The target is a bacterial ArsR family transcriptional regulator.

Target sequence: MNNPAMVHVTYIETTPEKLWAALTSGAFTKLYWFGRRIESDWTVGAPVRFYDSADDSLTDSGEVLVYDEPKTLAYTFKNEFLEERRDDEPGRVTFTIEPAGPKVVKLQVVHDRIPADQVEGWRNGWGPILANLKTYLETGHTLEIAL

Starting minibinder sequence: MEEEKREVLELIKKNGLTNLQAMFLNFVASSDKDAAQRSTRLRSFFPNVDADDFLRILELFYRISAAQ

Predicted complex (target, then binder):
Amino acid sequence: MNNPAMVHVTYIETTPEKLWAALTSGAFTKLYWFGRRIESDWTVGAPVRFYDSADDSLTDSGEVLVYDEPKTLAYTFKNEFLEERRDDEPGRVTFTIEPAGPKVVKLQVVHDRIPADQVEGWRNGWGPILANLKTYLETGHTLEIAL
Amino acid sequence: MEEEKREVLELIKKNGLTNLQAMFLNFVASSDKDAAQRSTRLRSFFPNVDADDFLRILELFYRISAAQ
């Protein structure tokens, strides 16, 4: 049984404030996160919910762990659309933003507490999410990724 | 493998799935194919997708992912 943390690092031509907005506003997350709108009151302990933008179905939920704007955002994250996973312990995702040049930020994403049998799927899922986040912040539009 | 990629792309086009929807189904199939195929909640997000095609898309994405 294996429960490793996933770490993704990318560099984005943007500001910490713009990246923070892209991570915390559903108007932005729906563009790059599989069509999902994030919603939260953004206080520690508040619910975090993801809704499908086409039909408003609750797809994922969690709780805010850290809200240190514009440096560190962390929340728990649990699947709400697969019935067989409803009783799983929630995962945890942590975003860390550091300036990395005059027009560049470094984004680190750490996703841990992942069930071992879901690690491969999340490896495949984070790539497109983060690629679209970067492209959107740099160009104003998203990618059409060949599957 | 190349035949499976062609087939899934044809099914995506046939059923009118957007790129974001296809990316989502690829993610779900890669992480939880059997649970996804059994899920009535997940199925309900795609009411206009043919039921047999839905199951086949998930299967094909899983096979493509497993070969990588």

All structures and changes in affinity described here are computational predictions, not laboratory measurements.

The first variant makes the substitution N19->P in helix 2 of the binder, where asparagine rests against target E144 and hydrogen-bonds to the backbone of I145. Predicted affinity decreases sharply, so the starting design remains the baseline. The variant has no reliably modelled binding mode. Proline cannot donate a hydrogen bond and restricts the backbone, and either property could be responsible.

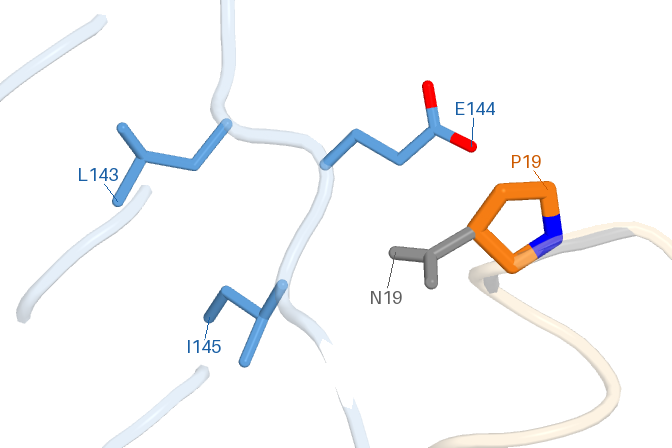
N19->P overlaid on the baseline pose, with the old side chain gray, the new one orange, and target L143, E144 and I145 blue. The close-ups each come from a single predicted structure, whose polar contacts are dashed; only those that persist from model to model count as bonds in the text.

Further along helix 2, S30->Y replaces a serine that only grazes target G121 and N124. Predicted affinity increases, and Y30 joins the baseline. The tyrosine lies against target E120, G121 and N124, while binder L42 gains a contact with target L82. Glycine leaves the surface of a helix exposed, and a flat ring probably covers this patch better than a short serine can.

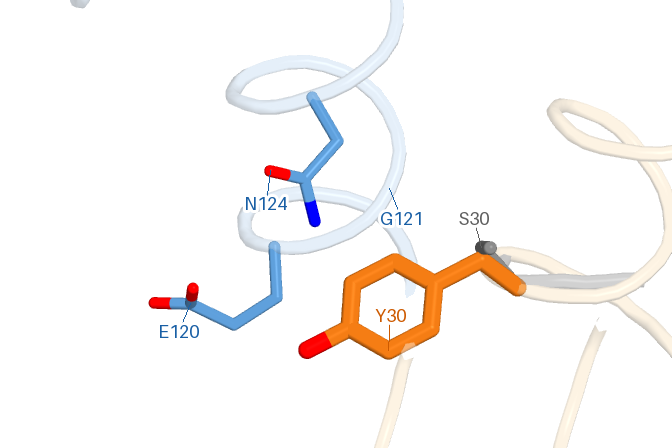
S30->Y beside target E120, G121 and N124.

In helix 4, R41->W exchanges an arginine that touches target F81 and hydrogen-bonds to the backbone of L58 and E80, while its own backbone bonds to target E83. The result is a large decrease in predicted affinity, with no dependable placement of the binder. A rigid indole probably cannot reproduce the reach and hydrogen bonding of arginine.

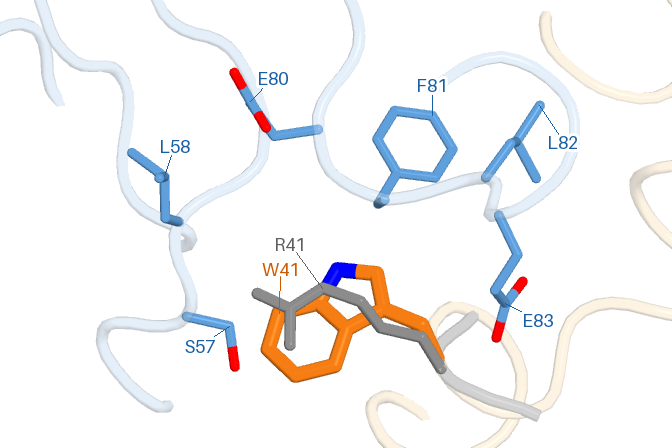
R41->W overlaid on the baseline pose, near target L58, E80, F81 and E83.

The substitution F27->L alters a helix 2 residue whose ring sits among target F34, G121, W122 and G125. Predicted affinity falls steeply, and the modelled complex becomes uncertain. Hydrophobic character alone appears insufficient: branched leucine may fit poorly where a flat ring lies between aromatic residues and glycines.

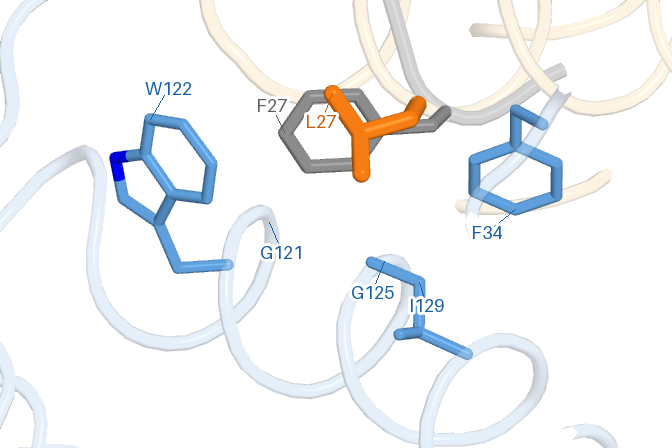
F27->L with target F34, G121, W122, G125 and I129.

With F27->Q, the same ring, in contact with target F34, G121, W122 and G125, gives way to an amide. Predicted affinity decreases, and F27 stays. Glutamine still reaches target F34 and G125 but loses G121 and W122. Binder S31 takes over from D32 in bonding to target Q118, and binder D32 and L42 both lose touch with target L82. An unbranched stem ending in a planar amide may imitate part of the ring, which would explain why glutamine costs less than leucine.

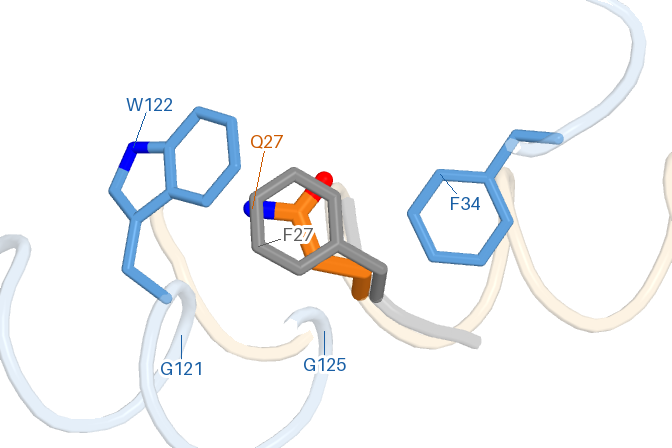
F27->Q with target F34, G121, W122 and G125.

In helix 4, L42->I swaps the leucine lying against target F81 and L82 for its isomer. Predicted affinity decreases greatly, and no trustworthy pose emerges. The two side chains are equal in size, so shape is the likely cause: isoleucine branches next to the backbone and is also less favorable in a helix.

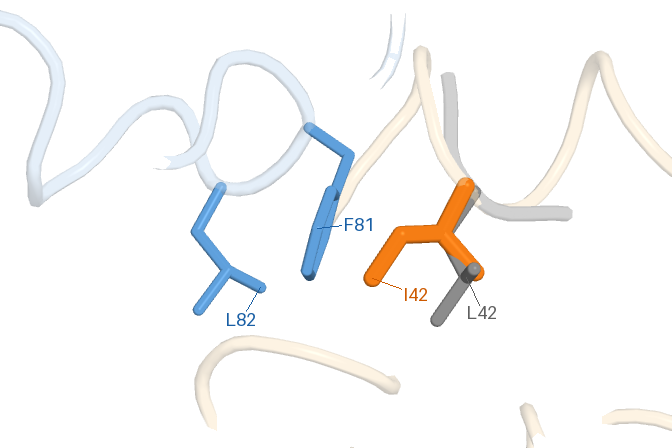
L42->I next to target F81 and L82.

One turn along, F45->L replaces a ring that contacts target S57, T59 and F81. Predicted affinity is essentially unchanged, and the baseline keeps F45. Leucine only brushes target D52, D55, S57 and T59. Since the ring's packing can be lost at no evident cost, it probably contributes little on this largely polar patch.

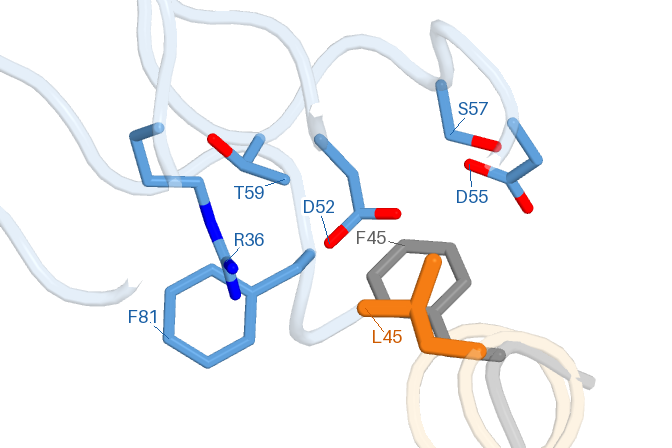
F45->L among target R36, D52, D55, S57, T59 and F81.

The variant L42->F puts an aromatic ring where the binder's leucine meets target F81 and L82. A large drop in predicted affinity follows, leaving the binder's position unresolved. The ring may be too bulky for the space. Together with the isoleucine result, this suggests a site fitted to the shape of leucine.

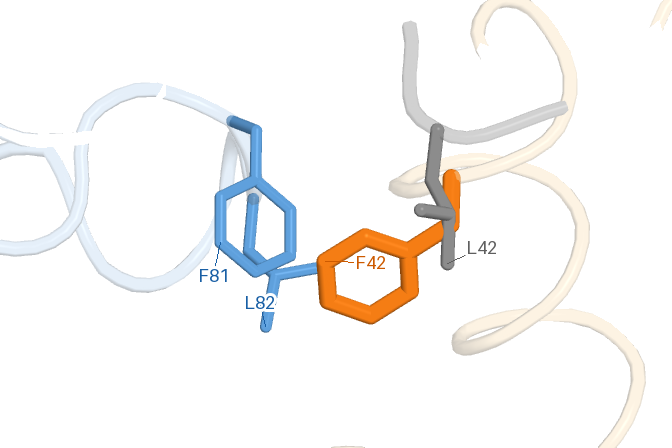
L42->F overlaid on the baseline pose, with target F81 and L82.

In helix 2, F24->G removes the side chain that lies against target F34, R36 and F81. Predicted affinity decreases sharply, and the complex cannot be modelled with confidence. Glycine presumably leaves a gap between the target's two phenylalanines, and its flexibility may also weaken the binder's helix.

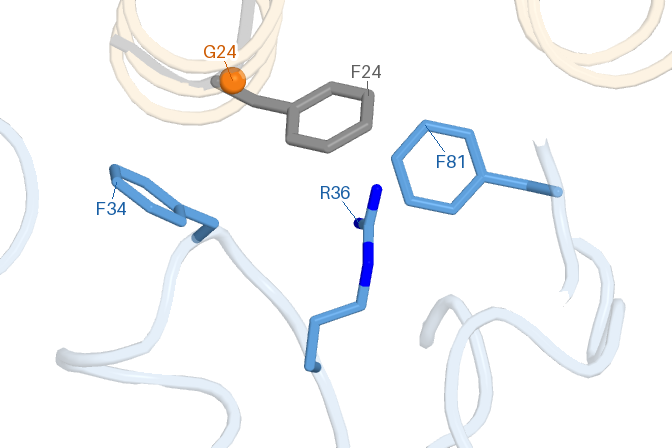
F24->G overlaid on the baseline pose, with target F34, R36 and F81.

A turn earlier, L20->Q places a polar side chain where leucine touches target F34. Predicted affinity increases, and Q20 is carried forward with Y30. The glutamine hydrogen-bonds to the backbone of target L31, W33, F34 and G35 and also nestles against Y32. Elsewhere, binder K5 replaces M23 as a contact of target L147. A target helix gives way to a loop beside the new glutamine, whose amide probably satisfies exposed backbone groups that leucine could only cover.

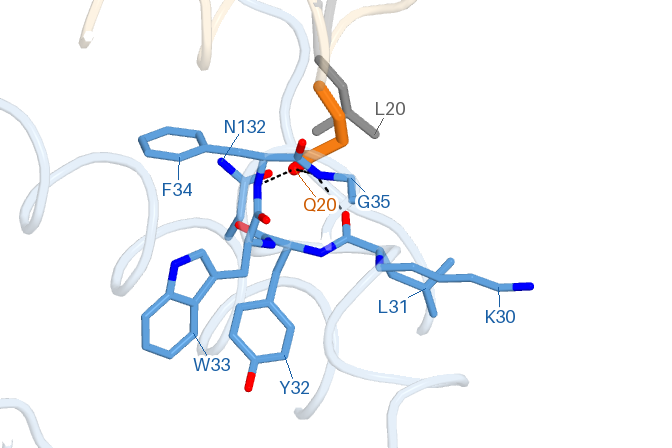
L20->Q with target K30 through G35 and N132.

The substitution F24->M sets a flexible, sulfur-containing chain in place of the binder ring that contacts target F34, R36 and F81. There is a large decrease in predicted affinity, and no reliable pose is found. Methionine is hydrophobic, but it lacks the broad, rigid face that likely suits neighboring aromatic rings and an arginine.

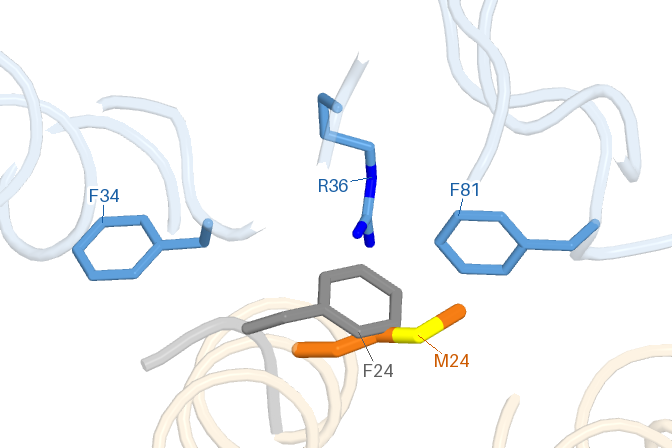
F24->M beside target F34, R36 and F81.

At the same position, F24->L presents a branched aliphatic group to the ring's partners, target F34, R36 and F81. Predicted affinity again falls far below the baseline, with the binding mode left uncertain. Leucine and methionine both favor helices, so the shared defect of the substitutions here is most plausibly the missing aromatic ring.

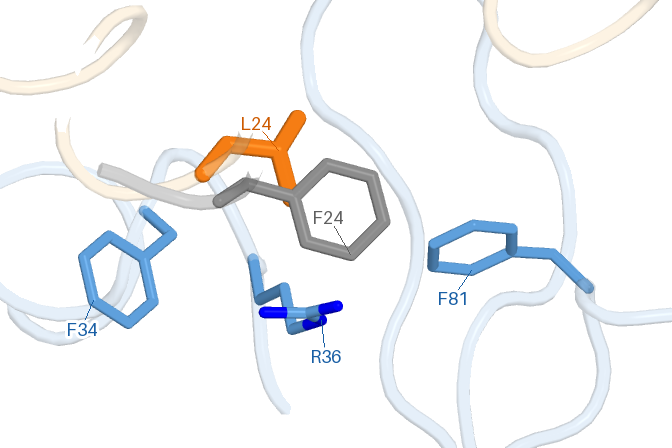
L24 and the original ring in F24->L, with target F34, R36 and F81.

At the end of helix 2, S31->D adds a negative charge where serine lightly touches target R85, D117, Q118 and G121. Predicted affinity decreases. The aspartate forms a salt bridge with target R85 and contacts G121, but binder D32 loses target L82, and contacts shift around binder K5, Q20 and M23. A carboxylate next to binder D32 and near target D117 may cost more in repulsion and lost hydration than the salt bridge repays.

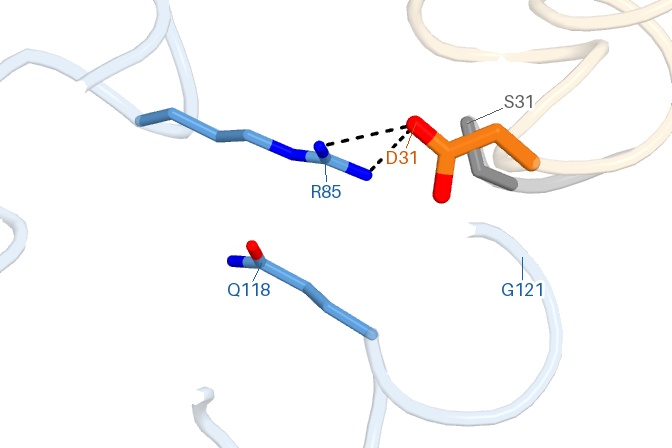
S31->D near target R85, Q118 and G121.

In helix 4, F45->Q substitutes an amide for the ring resting on target S57, T59 and F81. The variant shows an increase in predicted affinity, and Q45 enters the baseline alongside Q20 and Y30. Glutamine gives up the ring's packing and hydrogen-bonds to target S57, while binder K5 gains a bond to the backbone of target L147. Given that leucine makes no clear difference here, the benefit probably comes from matching a polar surface rather than from removing bulk.

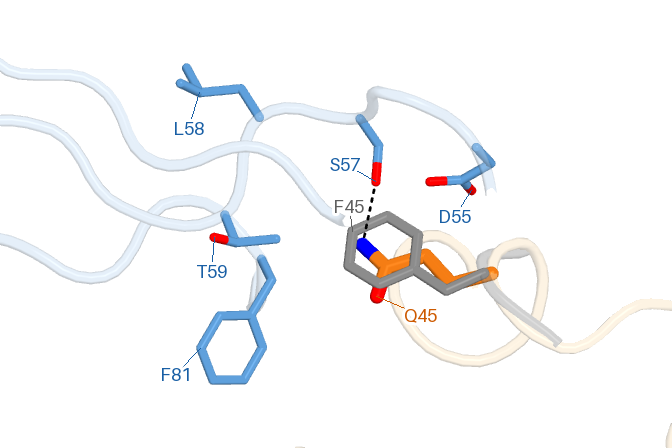
F45->Q with target D55, S57, L58, T59 and F81.

The substitution A22->S adds a hydroxyl to a helix 2 alanine that makes only glancing contact with target I145. Predicted affinity decreases. Serine touches that residue just as lightly, and binder M23 trades target I129 for I145. These contacts do not clearly explain the loss, although serine's weaker preference for helices may contribute.

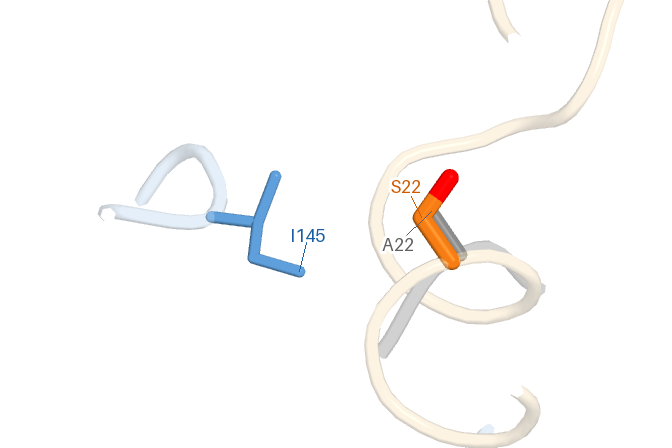
A22->S beside target I145.

In the loop after helix 2, D32->F replaces an aspartate that touches target L82, forms a salt bridge with R85 and hydrogen-bonds to Q118. The outcome is a decrease in predicted affinity. The ring lies against target F81, L82, R85 and Q118 but can make neither polar interaction. Among other shifts, binder Q45 loses its bond to target S57, and binder S31 gains one to the backbone of target G121. The added packing apparently does not make up for the lost charge pairing and hydrogen bonding.

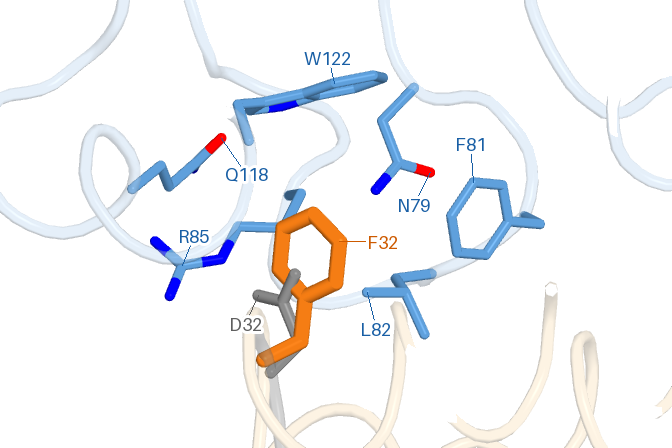
D32->F among target N79, F81, L82, R85, Q118 and W122.

Just before helix 4, S39->W changes a loop serine that hydrogen-bonds to target E83. Predicted affinity drops steeply, and the binder has no convincing placement. In the baseline, binder S39, T40 and R41 together cradle that glutamate. Tryptophan removes the hydroxyl and probably crowds the rest of this arrangement.

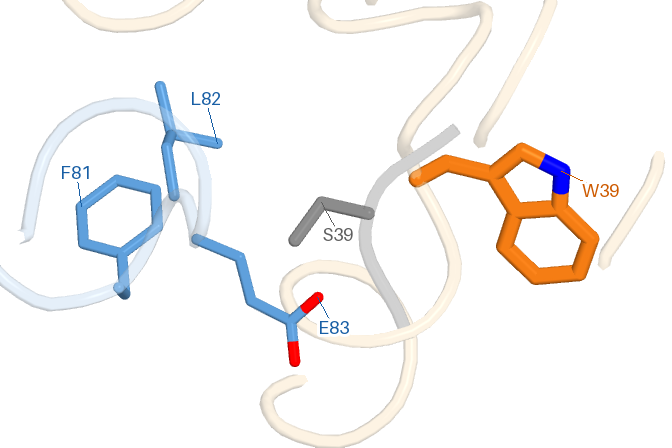
S39->W with target F81, L82 and E83.

In helix 2, N19->R introduces a positive charge where asparagine lies against target E144. Predicted affinity decreases greatly, and the pose is too uncertain to show whether a salt bridge forms. As proline also fares badly, the position may need a compact polar side chain that fits close to the target's backbone.

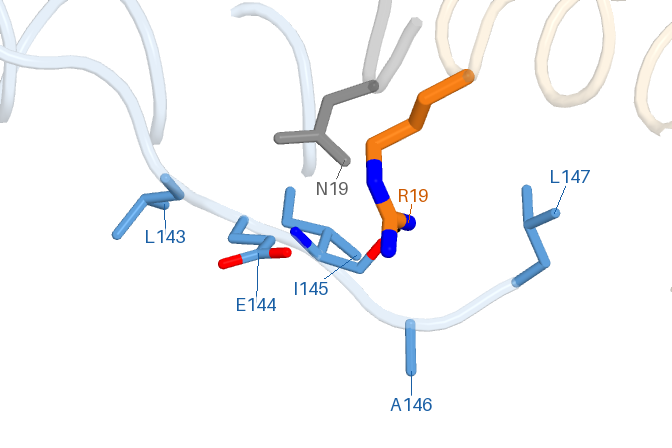
N19->R alongside target L143 through L147.

The best design of the series combines L20->Q, S30->Y and F45->Q. Its predicted affinity is far higher than that of the starting design, and its interface is modelled with confidence.

Final sequence: MEEEKREVLELIKKNGLTNQQAMFLNFVAYSDKDAAQRSTRLRSQFPNVDADDFLRILELFYRISAAQ

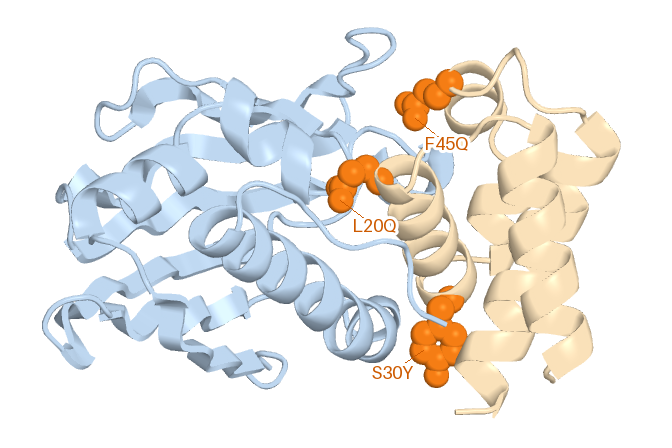
The whole final complex, with the target pale blue, the binder pale orange, and the side chains that differ from the start as orange spheres.

The predictions favor a binder with a closely fitted hydrophobic center. On helix 2, phenylalanine at position 24 spans target F34, R36 and F81, and phenylalanine at 27 lies against target F34, G121, W122 and G125. On helix 4, position 42 prefers leucine beside target L82. Tyrosine at binder position 30 extends the covered surface toward target E120 and N124.

Around this center, the favored side chains are polar ones with specific partners. Binder Q20 engages the target backbone at L31 and W33 through G35, and binder Q45 bonds to target S57. Binder D32 pairs with target R85 and Q118, while binder S39, T40 and R41 hold target E83, with the arginine also reaching the backbone of target E80. Binder N19 and A22 are both preferred to the replacements tried.

The predictions argue against aliphatic substitutes for binder F24 and F27, altered branching or added bulk at position 42, and aromatic rings in place of the polar residues at 32, 39 and 41. They also caution against adding a charge merely because an opposite one lies nearby, since aspartate at binder position 31 and arginine at 19 both decrease predicted affinity.